# Tuning a minibinder against dephospho-CoA kinase

The target is dephospho-CoA kinase from Tissierellia.

Target sequence: MKSRVVGITGSIATGKSTVTDILKDLGYNVIDADKIAHQLMKVGNENYDAIVSYFGDKILNPDKSINRKKLGNIVFNDKKQLNKLNNLTHDNIFNKIKENIEFYKNEIIFVDIPLLIELKIKGALSIEFDEIWLVYVDRQIQIERLAKRNNISYDEAEKLVNTQINIDDKVQYCDFILDNSKDIDYVKKQIIEKMRTL

Starting binder: MELTKEQKQERARKLFRKILKENYGEDVTADDDTVDLIIEIAAALQIMLGGPYYEGEDPDEELAGKDPLDYVEVDENKKIVIKQ

Here is the predicted structure of the unmutated complex.
Amino acid sequence: MKSRVVGITGSIATGKSTVTDILKDLGYNVIDADKIAHQLMKVGNENYDAIVSYFGDKILNPDKSINRKKLGNIVFNDKKQLNKLNNLTHDNIFNKIKENIEFYKNEIIFVDIPLLIELKIKGALSIEFDEIWLVYVDRQIQIERLAKRNNISYDEAEKLVNTQINIDDKVQYCDFILDNSKDIDYVKKQIIEKMRTL
Amino acid sequence: MELTKEQKQERARKLFRKILKENYGEDVTADDDTVDLIIEIAAALQIMLGGPYYEGEDPDEELAGKDPLDYVEVDENKKIVIKQ
């Protein structure tokens, strides 16, 4: 019997960490795709090796870690190099996520991927999810929370929110919309009820 | 319901054109190559920042706060182009 795999995503300032923290407190395992991506970029790991093999030592700091400024300067000025970076690195991230999923056989496994919908829309998502959850607040709440969190004006926060796919456009790609516009007890209630159907 | 690779790419282009119109006006246009490049920039920013390029913890200072629209501009014909 395979694990049941649930993707979790959201958008800027929707409070996805509140949901993942509740899931951990309830005893569920949550795979953090950002941590995996960071780990694979460290010396001796798969993406580090692939990047250094292709781009060479010129993109390294003195301690041999990847200098992200130097790498960015190369790839954001050269379309061929940009495409190469993306092609070298995404599969290793997804393969590591799949290895972590295999570790939890016969369990419900949550996978937290911030850009899940963006990857799914592009057809670049190689993980099969049984369900995709969207941590949702309406756009006005996103802007208000971001403004407060980052100590910036409403207008500045609105510009940042507008650089992303509108959260309402993500809804059609998700199986469960988890409302994080109210208190933590309301989030817990939705999770508990949803888990009864999994 | 399986979409072809090209159908998936066209779906992504539609959504990214919506972002461009929301930021620059409904009358802006972008050719497919420009939209595809914007999508690839978004993917690269995620790899480098280790998460959403706009929500990453402890991002590299030069890349901090960057998003794909920092790399585009609107020309005199209302066309989205990549910044020089």

Every structure and binding outcome here is predicted from modeled complexes of target and binder, rather than measured.

## 1. I19H and A43S

Put simply, I19H with A43S is predicted to make the binder stick about as tightly as before. In the binder's first helix, histidine keeps isoleucine's packing against target T163, Q164 and I165, adding a hydrogen bond to the T163 backbone. In the second helix, serine turns alanine's faint contact with target K122 into a hydrogen bond. However, binder E22 loses its salt bridge to target R139, so gains and losses may cancel. The starting design remains the baseline.

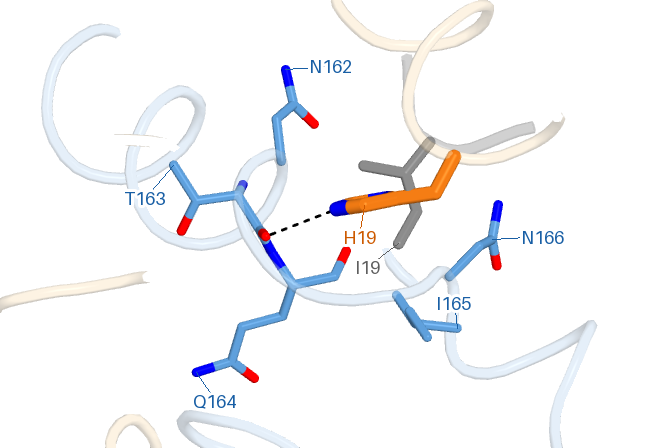
I19H beside target T163, Q164 and I165, with the old side chain gray, the new one orange and target residues blue. Only one of the repeated predictions is pictured each time, with dashes for its possible hydrogen bonds; a bond that most other predictions lack is treated as absent in the text.

## 2. A12L

In this model, A12L appears to leave the binder better at binding the target. Alanine on the first helix already rests against target I121 and K122, and leucine also reaches E118. The larger hydrophobic side chain probably fills this space more fully, since even charged neighbors offer carbon stems to pack against. Binder F16 gains contact with target I165, although binder R11 and L15 let go of target I121. A12L joins the baseline.

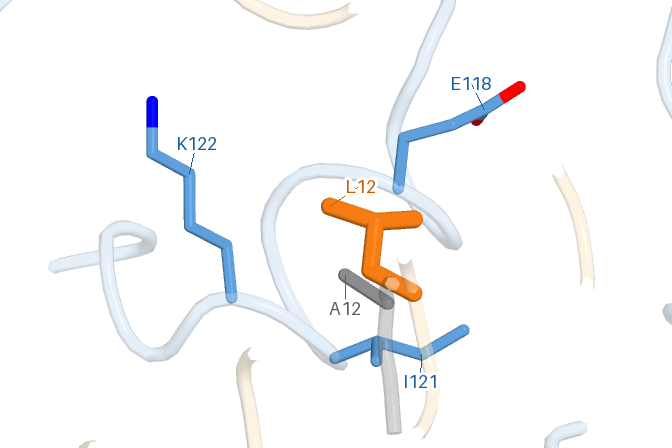
A12L with target E118, I121 and K122.

## 3. L63D

What L63D does to predicted binding, relative to the baseline, is reduce it. This loop leucine lies against target R68, whereas aspartate finds no steady partner. An acid near arginine sounds attractive, but binder D58 actually loses its salt bridge to R68, perhaps because extra charge unsettles an already acidic loop. Leucine stays.

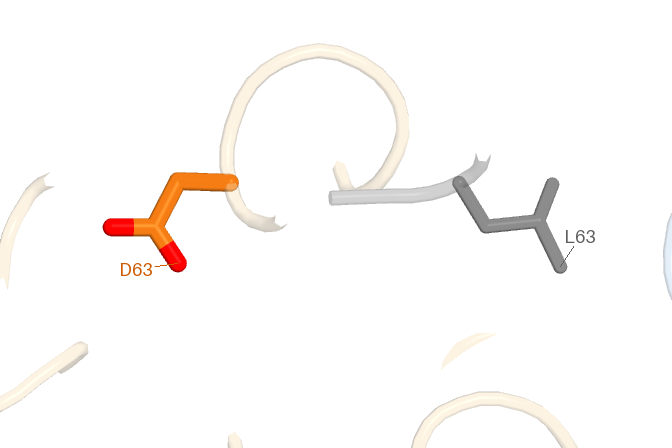
L63D, with the old binder overlaid on the new pose and no target residue near enough to draw.

## 4. N23F

Put simply, N23F is predicted to make the binder stick far less tightly. The first-helix asparagine sits against target N162 and hydrogen-bonds to its backbone. A phenylalanine side chain cannot form that bond and may be too bulky, though the mutant cannot be placed reliably enough to confirm either explanation. The baseline keeps N23.

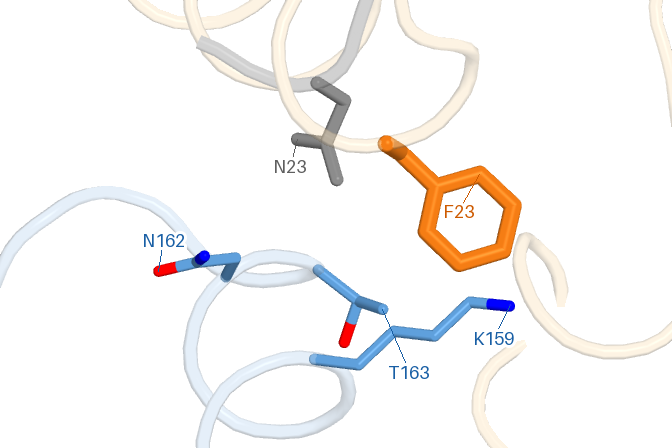
N23F near target K159, N162 and T163.

## 5. A44F

In this model, A44F leaves the binder no better or worse at binding. Alanine in the second helix touches target F76, and its backbone hydrogen-bonds to target N86. Phenylalanine loses that bond but spreads across target L71, G72, V75, F76, L82 and L85. Meanwhile, binder L45 and M48 lose contact with F76, suggesting that the ring replaces packing its neighbors already supplied. Alanine stays.

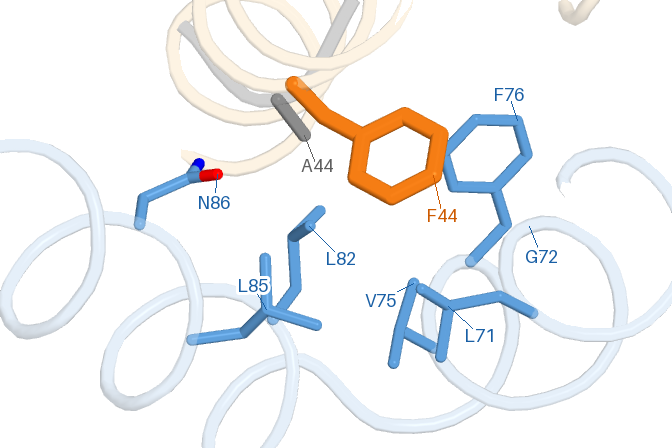
A44F among target L71, G72, V75, F76, L82, L85 and N86.

## 6. L45I

Relative to the baseline, the predicted effect of L45I is weaker binding. Both side chains meet target F76 from the second helix, so the contacts do not explain the drop. Isoleucine branches closer to the backbone, which may suit this helical position less well. The mutation is dropped.

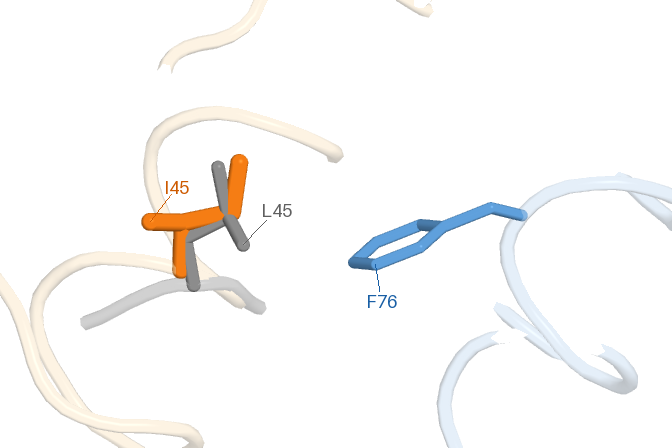
L45I beside target F76.

## 7. Y53D and D67T

Put simply, Y53D with D67T is predicted to make the binder stick far more tightly. Both are loop positions. Tyrosine only grazes target T163 and Q164, while the aspartate replacing it packs against target I12, hydrogen-bonds to the A13 backbone and forms a salt bridge with R149. A small acid plausibly suits this combination of backbone and positive charge.

At position 67, threonine keeps aspartate's contact with target T163 while removing a charge. Elsewhere, binder Q46 gains a hydrogen bond to target D34. Neither mutation is tested alone, so the credit belongs to the pair, and both enter the baseline.

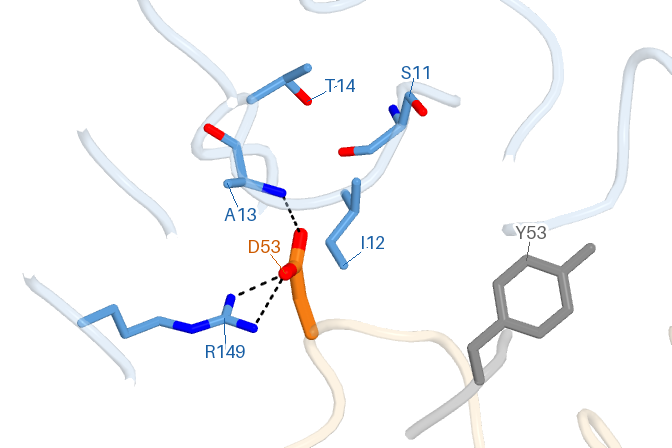
Y53D near target I12, A13 and R149, with the old binder overlaid on the new pose.

## 8. A44F

Modeled on the updated baseline, A44F again appears to leave binding about the same. The ring covers the same hydrophobic patch and gives up alanine's backbone bond to target N86. Binder L45 and M48 again lose target F76, and M48 also loses target L71. This supports the idea that neighbors compete for one surface, and A44 stays.

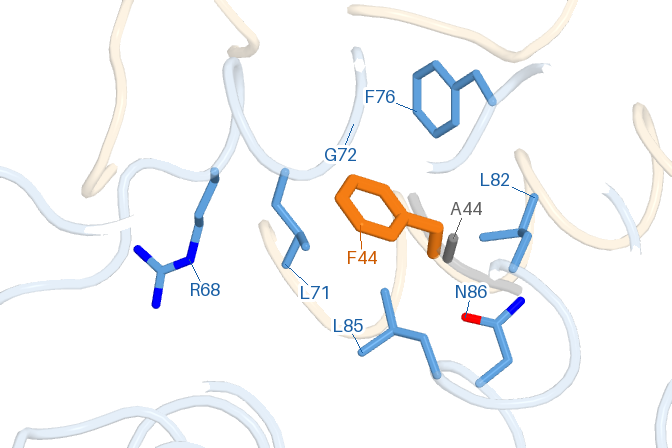
A44F with target R68, L71, G72, F76, L82, L85 and N86.

## 9. F16Y

What F16Y does to predicted binding is essentially nothing. Either ring leans on target I165 from the first helix, and tyrosine's added hydroxyl picks up no hydrogen bond with the target. The baseline is unchanged.

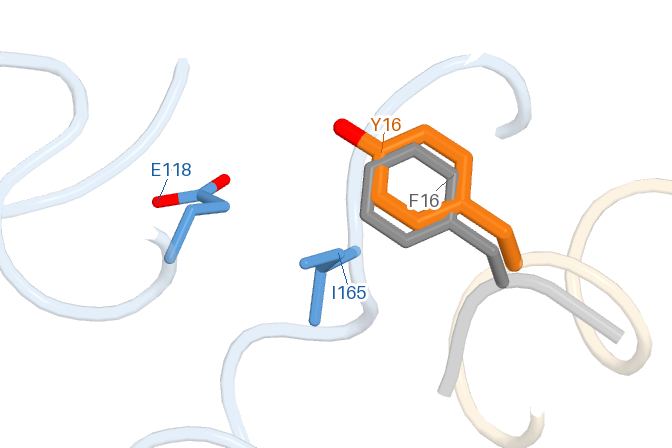
F16Y beside target E118 and I165.

## 10. L49G

Put simply, L49G makes the binder stick more tightly in the prediction. Just past the second helix, leucine only brushes target H38, and glycine is similarly marginal against target R68. The gains come farther along the loop: binder D58 packs against H38 and makes a backbone hydrogen bond to R68, while binder D60 also settles against R68.

Glycine's flexibility may let the loop rearrange, although binder G50, G51 and D53 lose hydrogen bonds to target H38, D34 and A13, respectively. L49G is carried forward.

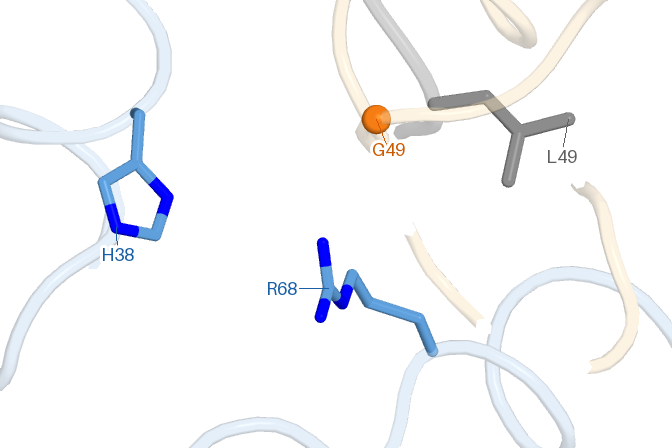
L49G with target H38 and R68.

## 11. F16L and L37F

In this model, F16L with L37F appears to leave the binder neither better nor worse at binding. Leucine at 16 loses the ring's contact with target I165. In the second helix, phenylalanine at 37 keeps target K79 and L82 and adds F76. One change could offset the other, or both could matter little. Neither is kept.

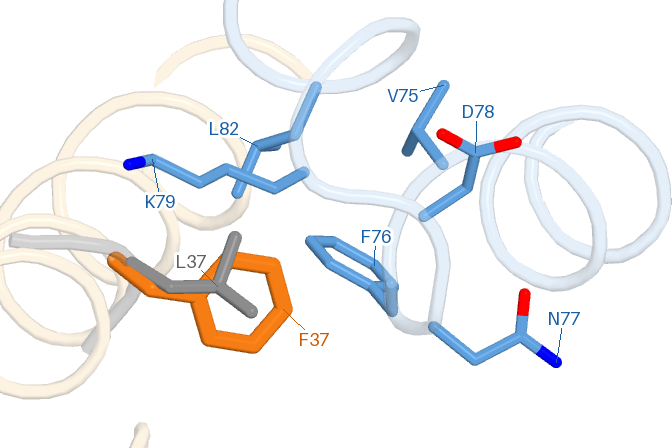
L37F near target F76, K79 and L82.

## 12. F16W

Compared with the baseline, F16W does essentially nothing to computed binding. Phenylalanine rests on target I165, whereas the larger tryptophan only skims target T163 and I165. Together with the other substitutions here, this suggests a tolerant position. F16 stays.

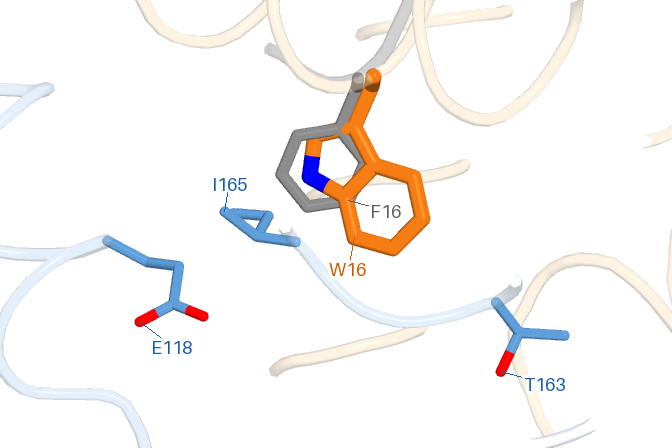
F16W with target E118, T163 and I165.

## 13. P52N

Put simply, the P52N mutant is expected to stick much as before. Asparagine preserves the loop proline's packing against target I12 but loses its backbone hydrogen bond to target R149. Neither that bond nor proline's rigidity seems essential. The baseline retains proline.

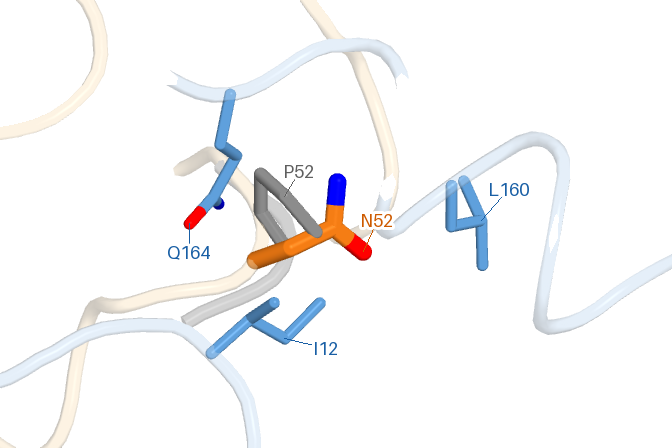
P52N near target I12, L160 and Q164.

## 14. M48D

In this model, M48D appears to leave the binder worse at binding. From the end of the second helix, methionine nestles against target R68, L71, F76 and L85. Aspartate instead touches target M41 and forms a salt bridge with R68, while binder A44 and L45 also lose F76. The new charge pair probably cannot repay the lost hydrophobic packing, and methionine stays.

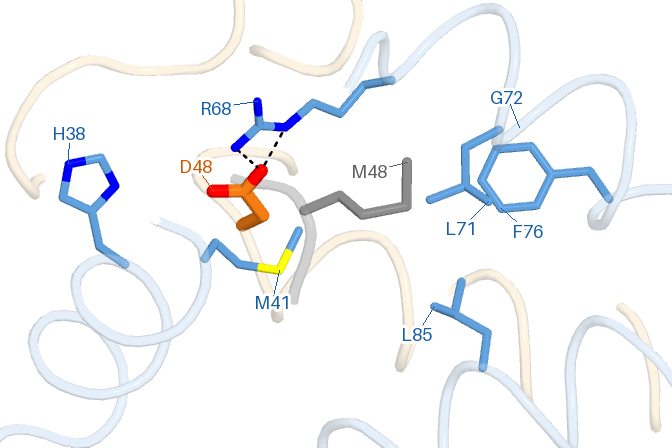
M48D among target M41, R68, L71, F76 and L85.

## 15. D58E

What D58E does to predicted binding is next to nothing. The longer glutamate keeps this loop position against target H38 but loses aspartate's salt bridge and backbone hydrogen bond to target R68. Binder D60 also loses its bridge to R68. A new salt bridge between binder D36 and target K79 may help compensate. D58 is retained.

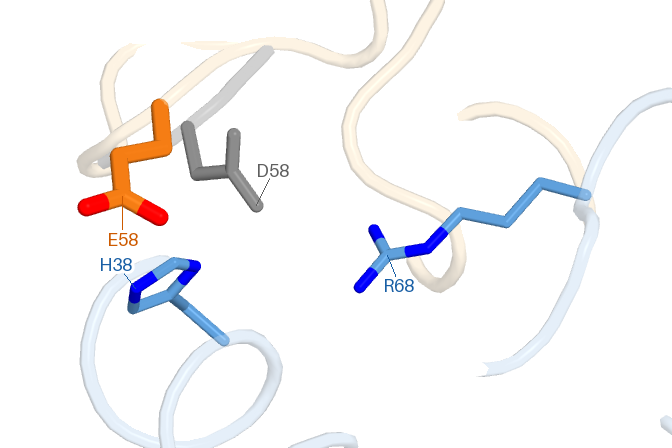
D58E beside target H38 and R68.

## What this target wants from a binder

The best design combines A12L, L49G, Y53D and D67T. It is predicted to bind far better than the start, with a confidently modeled interface.

Final binder: MELTKEQKQERLRKLFRKILKENYGEDVTADDDTVDLIIEIAAALQIMGGGPDYEGEDPDEELAGKTPLDYVEVDENKKIVIKQ

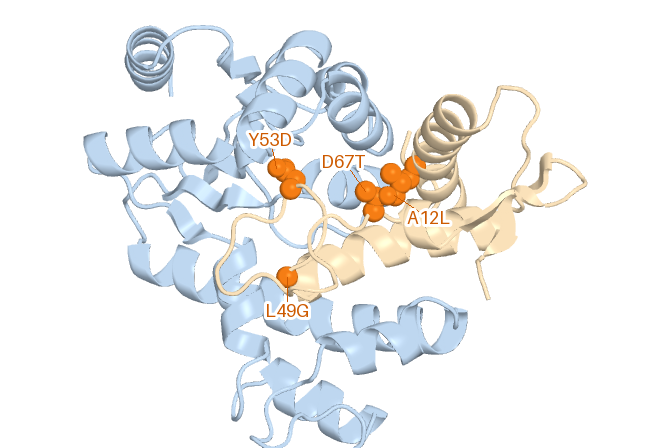
The final complex, with the target pale blue, the binder pale orange and side chains that differ from the start as orange spheres.

On the binder's first helix, the predictions favor leucine over alanine at 12, against target E118, I121 and K122, and a hydrogen-bonding asparagine at 23 for the target's N162 backbone. On the second helix, they favor hydrophobic leucine at 45 and methionine at 48 around target F76. Extra bulk at binder position 44 brings no net gain, and position 16 accepts several aromatic side chains.

In the binder's long loop, they favor flexible glycine at 49 and the pairing of aspartate at 53 with threonine at 67. In the final model, those last two rest against target I12 and T163, while binder E55 supplies the salt bridge to target R149, and binder D58 and D60 pair with target R68.

The predictions argue against phenylalanine at binder position 23, isoleucine at 45, and aspartate in place of the hydrophobic residues at 48 or 63, even with a target arginine close by.